# Editing an antibody Fv against a LytTR DNA-binding domain

The starting design was an antibody Fv modelled against a LytTR family transcriptional regulator DNA-binding domain-containing protein from Phocaeicola plebeius, possibly a single domain of it.

Target: MGNLRVLHSNHIGYFKYISTKKSWEIALTDGSFVRLKGNLRAKNLCAYNDRFIQIHQSYIINIQYLCMIQNNHCIMYPPFHHIYELCISQKYKRELTAYFYQF

Starting design: VH: QVQLQQSGPGLVKPSQTLSLTCGISGDSITSRYTAWNWLRQSPSRGLEWLGRTYYFDSFVNDYAVSMKSRITINPDTSRNQFSLQLNSVTPEDTAVYYCAREKISETETGYIIDMVWGRGTLVTVSS VL: QSVLTQPPSASGTPGQRVTISCSGSSSLGDHSPINWYQQVPGKPPKLLIYYNSRRASGVSDRFSGSKSGTSASLAISGLQSEDEADYYCEAFDLSIKTWVFGGGTKLTVL

Numbering is sequential along each chain. Heavy-chain CDR-H2 lay against target His73, Ile75 and Tyr84, while CDR-H3 reached from target His82 to the strands carrying Tyr14, Lys16 and Phe33. The light chain covered the target loop from Tyr77 to Pro79.

All structures and outcomes here are computed predictions, plausible but untested. Each variant was compared with the parent sequence, meaning the best design up to that point.

## Heavy-chain Tyr54Phe + Asp57Ser

With Tyr54Phe + Asp57Ser, the variant was predicted to outperform the starting design, and it became the parent sequence. Tyr54 had packed against target Tyr84, and Phe54 reached target Ile75 as well. A ring without a hydroxyl may suit this hydrophobic patch. Position 57 made little contact as either Asp or Ser.

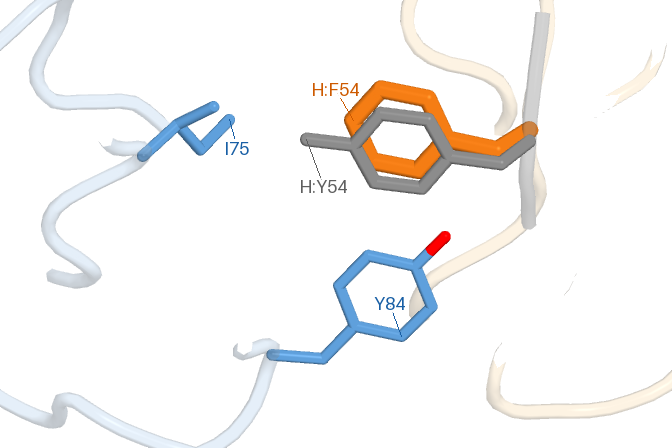
Heavy-chain Tyr54Phe beside target Ile75 and Tyr84, with the old side chain gray, the new one orange and target residues blue. Each close-up shows one of several predicted models, with close polar atoms joined by dashes; some don't hold up in repeat predictions, and the text doesn't count them.

## Heavy-chain Phe56Val + Ile104Thr

Following Phe56Val + Ile104Thr, the antibody was expected to bind more tightly, and both edits were carried forward. Val56 gave up the ring's contact with target His73 but stayed against Tyr84, and its backbone hydrogen-bonded to target Asn71. Thr104 packed against target His82, as Ile had, and added a hydrogen bond. A small hydroxyl side chain plausibly suits a histidine neighbour, though either edit could explain the gain.

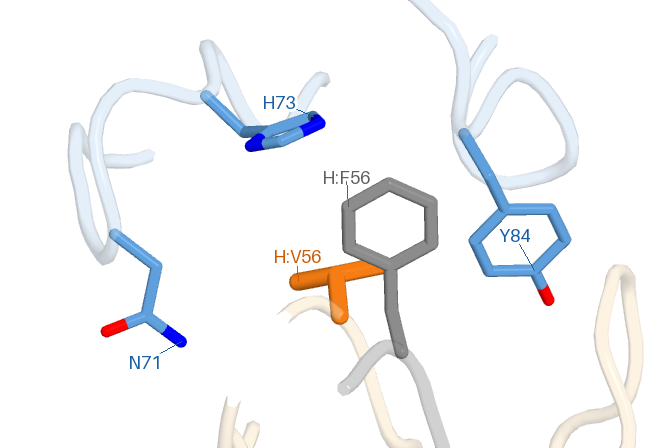
Heavy-chain Phe56Val with target Asn71, His73 and Tyr84.

## Heavy-chain Ser58Leu + Tyr111Gln

The model indicated that Ser58Leu + Tyr111Gln greatly weakened the interface. It could not place the variant reliably, so the new contacts are unknown. Ser58 had hydrogen-bonded to target Asn71, which a leucine side chain cannot do. Tyr111 had hydrogen-bonded to target Tyr14 and packed against Phe33, and glutamine has no ring to offer there.

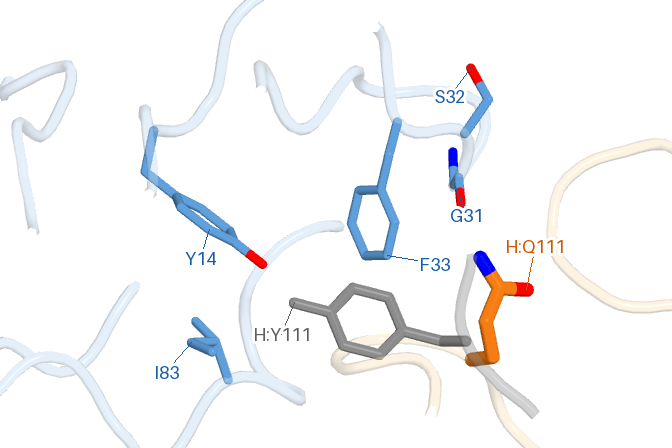
Heavy-chain Tyr111Gln, laid onto the parent's pose, with target Tyr14, Phe33 and Ile83.

## Heavy-chain Thr34Phe + Glu102Asn

Thr34Phe + Glu102Asn: a far worse predicted binder. Glu102 had rested against target His82, which the shorter Asn hardly reached. Phe34, like Thr, only grazed target Tyr84, while neighbouring heavy-chain Tyr33 lost its packing there. The added bulk may have disturbed CDR-H1.

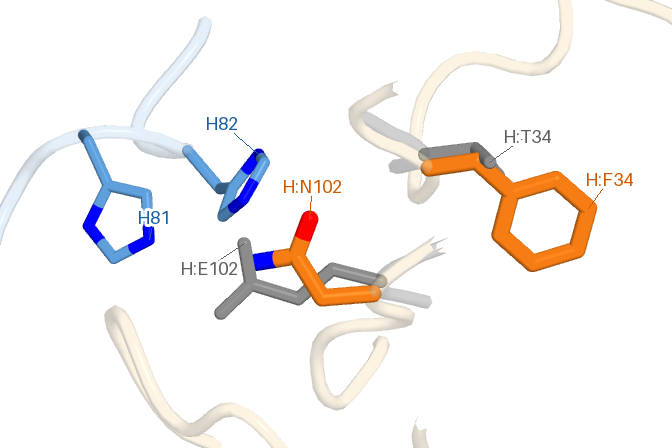
Heavy-chain Glu102Asn and Thr34Phe with target His81 and His82.

## Light-chain Arg54Asn + Phe92Tyr

Predicted affinity for Arg54Asn + Phe92Tyr stayed about the same, and the parent sequence was kept. Tyr92 preserved the ring's packing against target Tyr77 and Pro78. Asn54 lost the arginine's hydrogen bond to the backbone of target Gly31, suggesting that bond was dispensable.

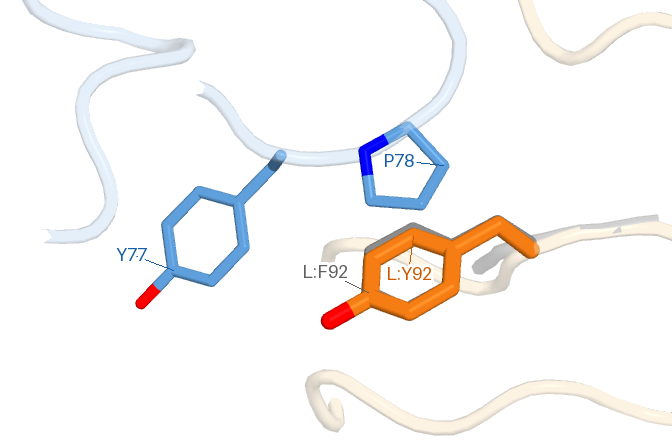
Light-chain Phe92Tyr with target Tyr77 and Pro78.

## Heavy-chain Glu106Asn + light-chain Phe92Ile

Against Glu106Asn + Phe92Ile, the parent sequence was predicted to be much the better binder. The variant had no dependable pose. Glu106 had formed a salt bridge with target Lys16, which neutral Asn cannot, and Ile92 removed the flat ring that had lain against target Tyr77 and Pro78. Either loss could be responsible.

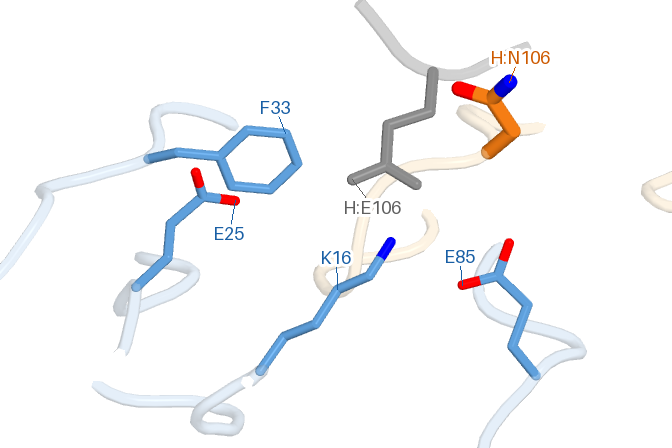
Heavy-chain Glu106Asn, laid onto the parent's pose, with target Lys16, Glu25, Phe33 and Glu85.

## Heavy-chain Tyr111Asp + light-chain Phe92Ala

After Tyr111Asp + Phe92Ala, the antibody was expected to bind far less tightly. Asp111 lost the hydrogen bond to target Tyr14 and scarcely met Phe33, whose nonpolar face is a poor partner for a carboxylate. Ala92 touched target Pro78 and Pro79 but no longer Tyr77. Losing two aromatic rings probably left the interface underpacked.

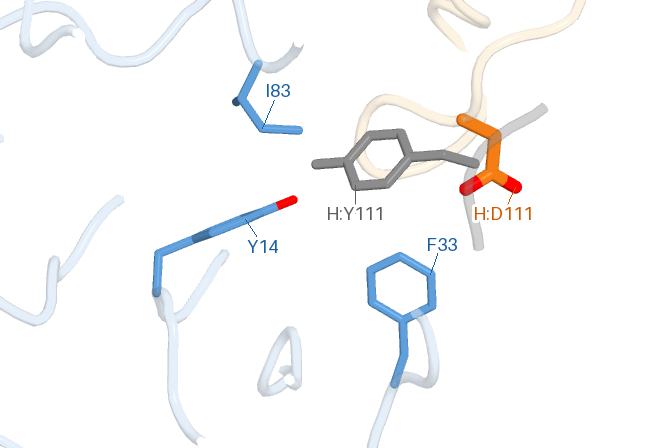
Heavy-chain Tyr111Asp with target Tyr14, Phe33 and Ile83.

## Heavy-chain Glu106Arg + light-chain Arg54Lys

In the model, Glu106Arg + Arg54Lys strengthened the interface, and this variant became the parent sequence. Glu106 had paired with target Lys16 but sat near the like charges of target Glu25 and Glu85. Arg106 formed a salt bridge with Glu25 and kept the packing against target Phe33, at the price of lying near Lys16. Positive charge may suit this mixed patch better overall. Lys54 lost the hydrogen bond to target Gly31, while nearby light-chain Tyr51 gained packing against target Thr29 and His82.

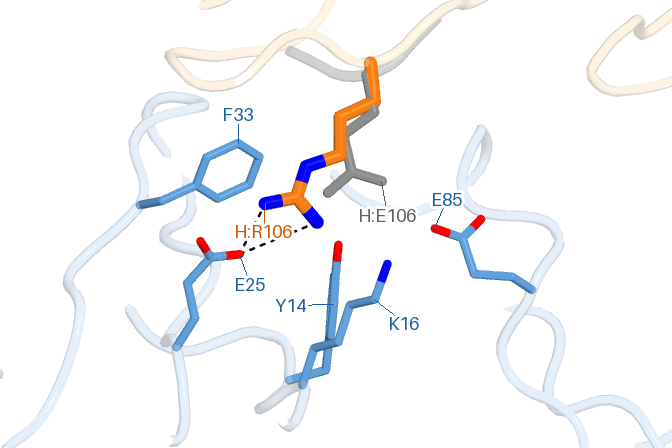
Heavy-chain Glu106Arg with target Lys16, Glu25, Phe33 and Glu85.

## Heavy-chain Phe54Val + light-chain Asp30Asn

Phe54Val + Asp30Asn: a much poorer binder, by prediction. Valine was apparently too short to replace the ring against target Ile75 and Tyr84, and it made no stable contact. The backbone hydrogen bonds from heavy-chain Val56 and Ser58 to target Asn71 also disappeared. Asn30 still hydrogen-bonded to target His11, now through its backbone.

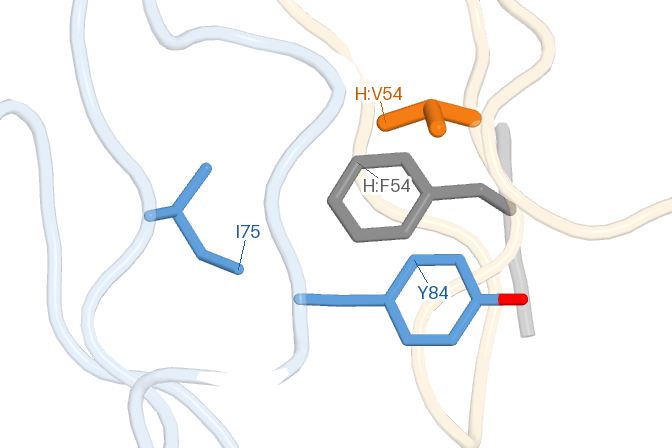
Heavy-chain Phe54Val with target Ile75 and Tyr84.

## Heavy-chain Tyr111Leu + light-chain Tyr51Ile

Predicted affinity for Tyr111Leu + Tyr51Ile fell sharply. Leu111 kept target Phe33 but lost Tyr14, His82 and Ile83. Tyr51 had spanned target Thr29 to Gly31, Pro79 and His82, hydrogen-bonding to the last two, whereas Ile51 only packed against Asp30 and Pro79. Hydrophobicity alone seemed unable to replace the tyrosines' reach and hydroxyls.

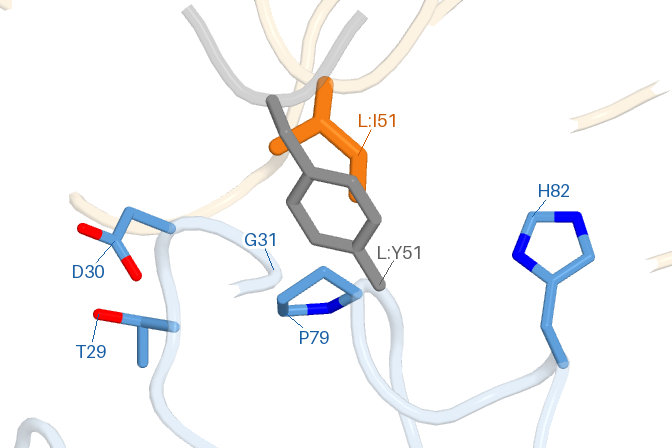
Light-chain Tyr51Ile with target Thr29, Asp30, Gly31, Pro79 and His82.

## Heavy-chain Ala35Thr + light-chain Phe92Asp

With Ala35Thr + Phe92Asp, the parent sequence remained the better predicted binder. Ala35 had made little contact. Thr35 gained a hydrogen bond to target His81, but heavy-chain Arg52 lost its own to that residue's backbone. Asp92 had no lasting contact, probably because a small charged group cannot substitute for a ring against target Tyr77 and Pro78.

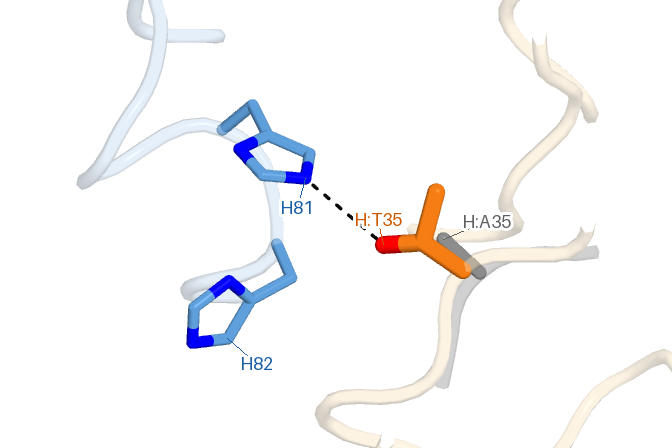
Heavy-chain Ala35Thr with target His81 and His82.

## Heavy-chain Phe54Val + Thr104Tyr

Following Phe54Val + Thr104Tyr, the antibody was expected to bind less tightly. Tyr104 kept the contact with target His82 and added packing and a hydrogen bond to His81. Val54, however, again left target Ile75 and Tyr84, and the CDR-H2 backbone bonds to target Asn71 were lost. Any benefit from Tyr104 apparently did not make up for this.

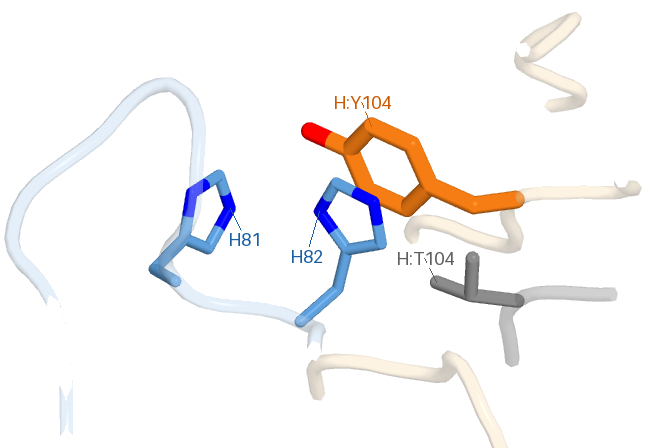
Heavy-chain Thr104Tyr with target His81 and His82.

## Heavy-chain Tyr33Phe + Phe54Ser

The model suggested that Tyr33Phe + Phe54Ser weakened the interface. Phe33 packed against target Tyr84 just as Tyr had, making small, polar Ser54 the likelier cause. It made no sustained contact, and the backbone bonds to target Asn71 went again. The ring at position 54 may help seat the whole loop.

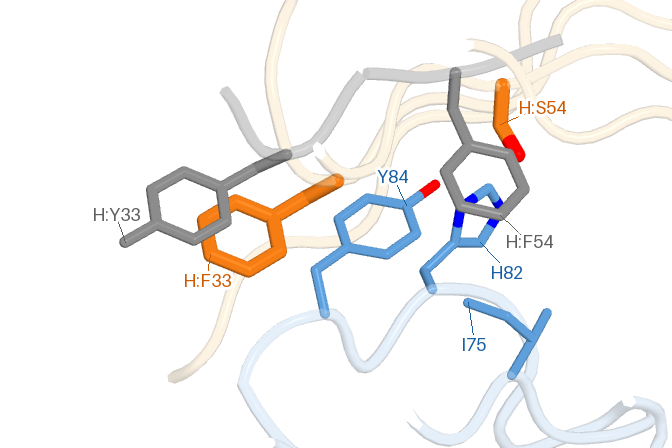
Heavy-chain Tyr33Phe and Phe54Ser with target Ile75, His82 and Tyr84.

## Heavy-chain Ser58Asn + Thr104Ser

Ser58Asn + Thr104Ser: little change in predicted binding, so the parent sequence stayed. Asn58 kept the backbone hydrogen bond to target Asn71, though not the side-chain one. Ser104 packed against target His82, like Thr, and hydrogen-bonded to its backbone. Both positions seemed to tolerate another small polar residue.

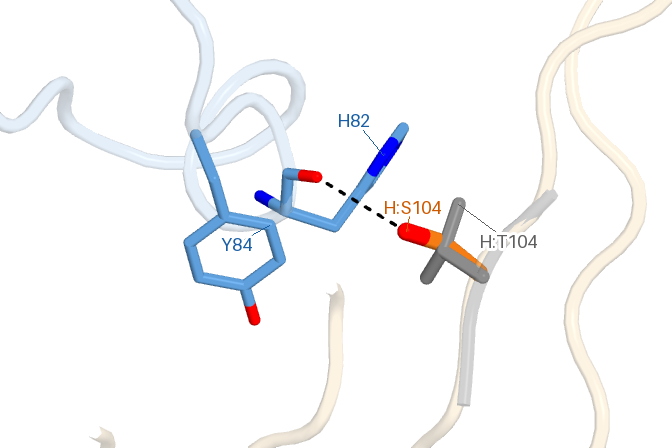
Heavy-chain Thr104Ser with target His82 and Tyr84.

## Heavy-chain Ser58Tyr + light-chain Leu94Phe

Predicted affinity for Ser58Tyr + Leu94Phe dropped steeply. Tyr58 still hydrogen-bonded to target Asn71 and also engaged His73, but heavy-chain Val56 lost its bond to Asn71. Phe94 kept the leucine's packing against target Tyr65 and Tyr77 and lost Gln64. The larger side chains may have fitted awkwardly, though the contacts do not explain so large a fall.

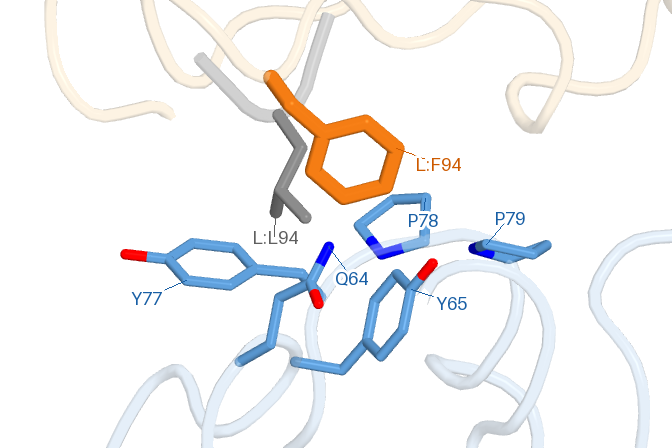
Light-chain Leu94Phe with target Gln64, Tyr65 and Tyr77.

## Heavy-chain Thr109Phe + Tyr111Gly

Compared with Thr109Phe + Tyr111Gly, the parent sequence was the better predicted binder. Gly111 gave up the hydrogen bond to target Tyr14 and the packing against Phe33, His82 and Ile83. Phe109, like Thr, only brushed target Gly31 and Phe33, so the new ring apparently did not stand in for the missing one.

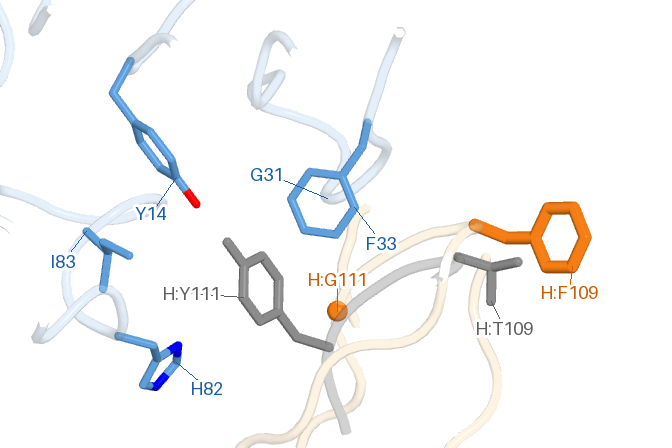
Heavy-chain Tyr111Gly and Thr109Phe with target Tyr14, Phe33, His82 and Ile83.

## Heavy-chain Ala35Leu + light-chain His31Leu

After Ala35Leu + His31Leu, the antibody was expected to bind much more weakly. Leu35 packed against target His81 and His82, but heavy-chain Arg52 lost its hydrogen bond to His81, as it had with Thr35. Position 35 may have little spare room. Leu31 kept target Asn10 but lost the histidine's contacts with His11 and Thr29, perhaps a poor match for this polar patch.

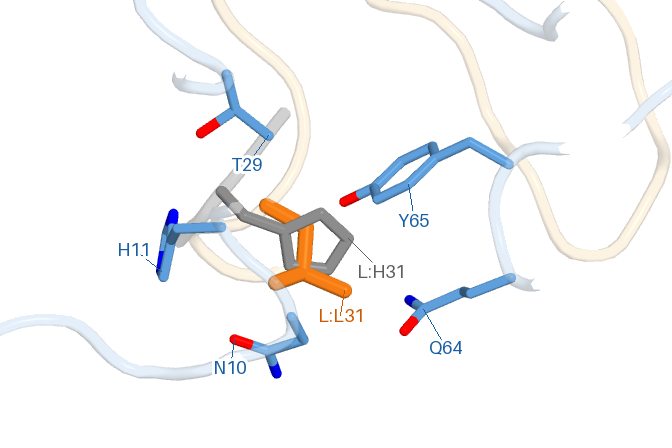
Light-chain His31Leu with target Asn10, His11 and Thr29.

## Heavy-chain Gly110Glu + light-chain His31Asn

According to the model, Gly110Glu + His31Asn left the interface about as strong as before, and the edits were not kept. Position 110 hardly met the target as Gly or Glu. Asn31 lost the contact with target His11 but hydrogen-bonded to the Asn10 backbone and to Tyr65, which may have compensated.

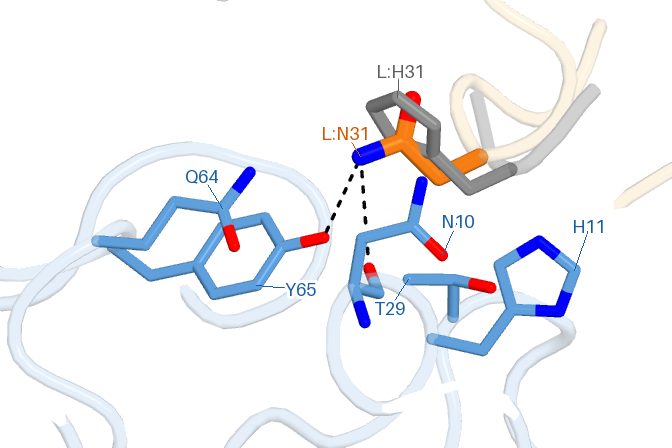
Light-chain His31Asn with target Asn10, His11, Thr29 and Tyr65.

## The final design and what the target favors

The best design carried heavy-chain Tyr54Phe + Phe56Val + Asp57Ser + Ile104Thr + Glu106Arg and light-chain Arg54Lys. It was predicted to bind far better than the start, with a confidently modelled interface.

Final design: VH: QVQLQQSGPGLVKPSQTLSLTCGISGDSITSRYTAWNWLRQSPSRGLEWLGRTFYVSSFVNDYAVSMKSRITINPDTSRNQFSLQLNSVTPEDTAVYYCAREKTSRTETGYIIDMVWGRGTLVTVSS VL: QSVLTQPPSASGTPGQRVTISCSGSSSLGDHSPINWYQQVPGKPPKLLIYYNSKRASGVSDRFSGSKSGTSASLAISGLQSEDEADYYCEAFDLSIKTWVFGGGTKLTVL

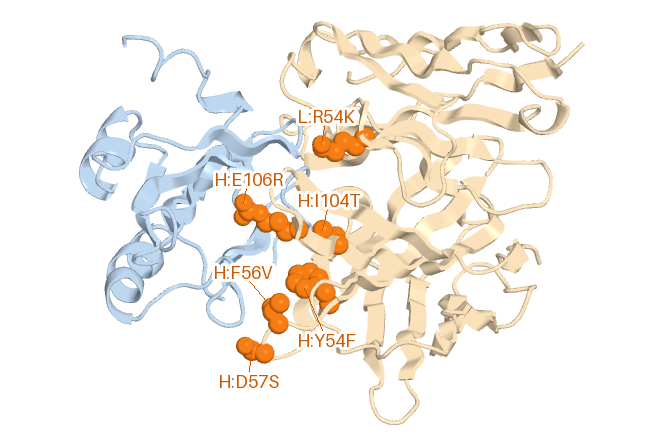
The final complex, with the target pale blue, the binder pale orange and side chains that differ from the start as orange spheres.

Because edits came in pairs, their individual effects are inferred. The predictions most consistently favor aromatic rings: heavy-chain Phe54 against target Ile75 and Tyr84, heavy-chain Tyr111 against target Tyr14 and Phe33, and light-chain Phe92 or Tyr92 against target Tyr77 and Pro78. On thinner evidence, they also favor light-chain Tyr51 against target Pro79 and His82.

Around these rings, they favor small polar residues at heavy-chain 58, beside target Asn71, and heavy-chain 104, beside target His82, along with a compact valine at heavy-chain 56. Arginine suits heavy-chain 106 near target Glu25, and His or Asn suits light-chain 31 near target Asn10.

The predictions argue against replacing those four rings with non-aromatic residues, enlarging heavy-chain Ala35 or putting a bulky side chain at heavy-chain 58. Variants that gained new contacts still fared worse when they lost the CDR-H2 backbone hydrogen bonds to target Asn71, so that loop's seating appears worth preserving.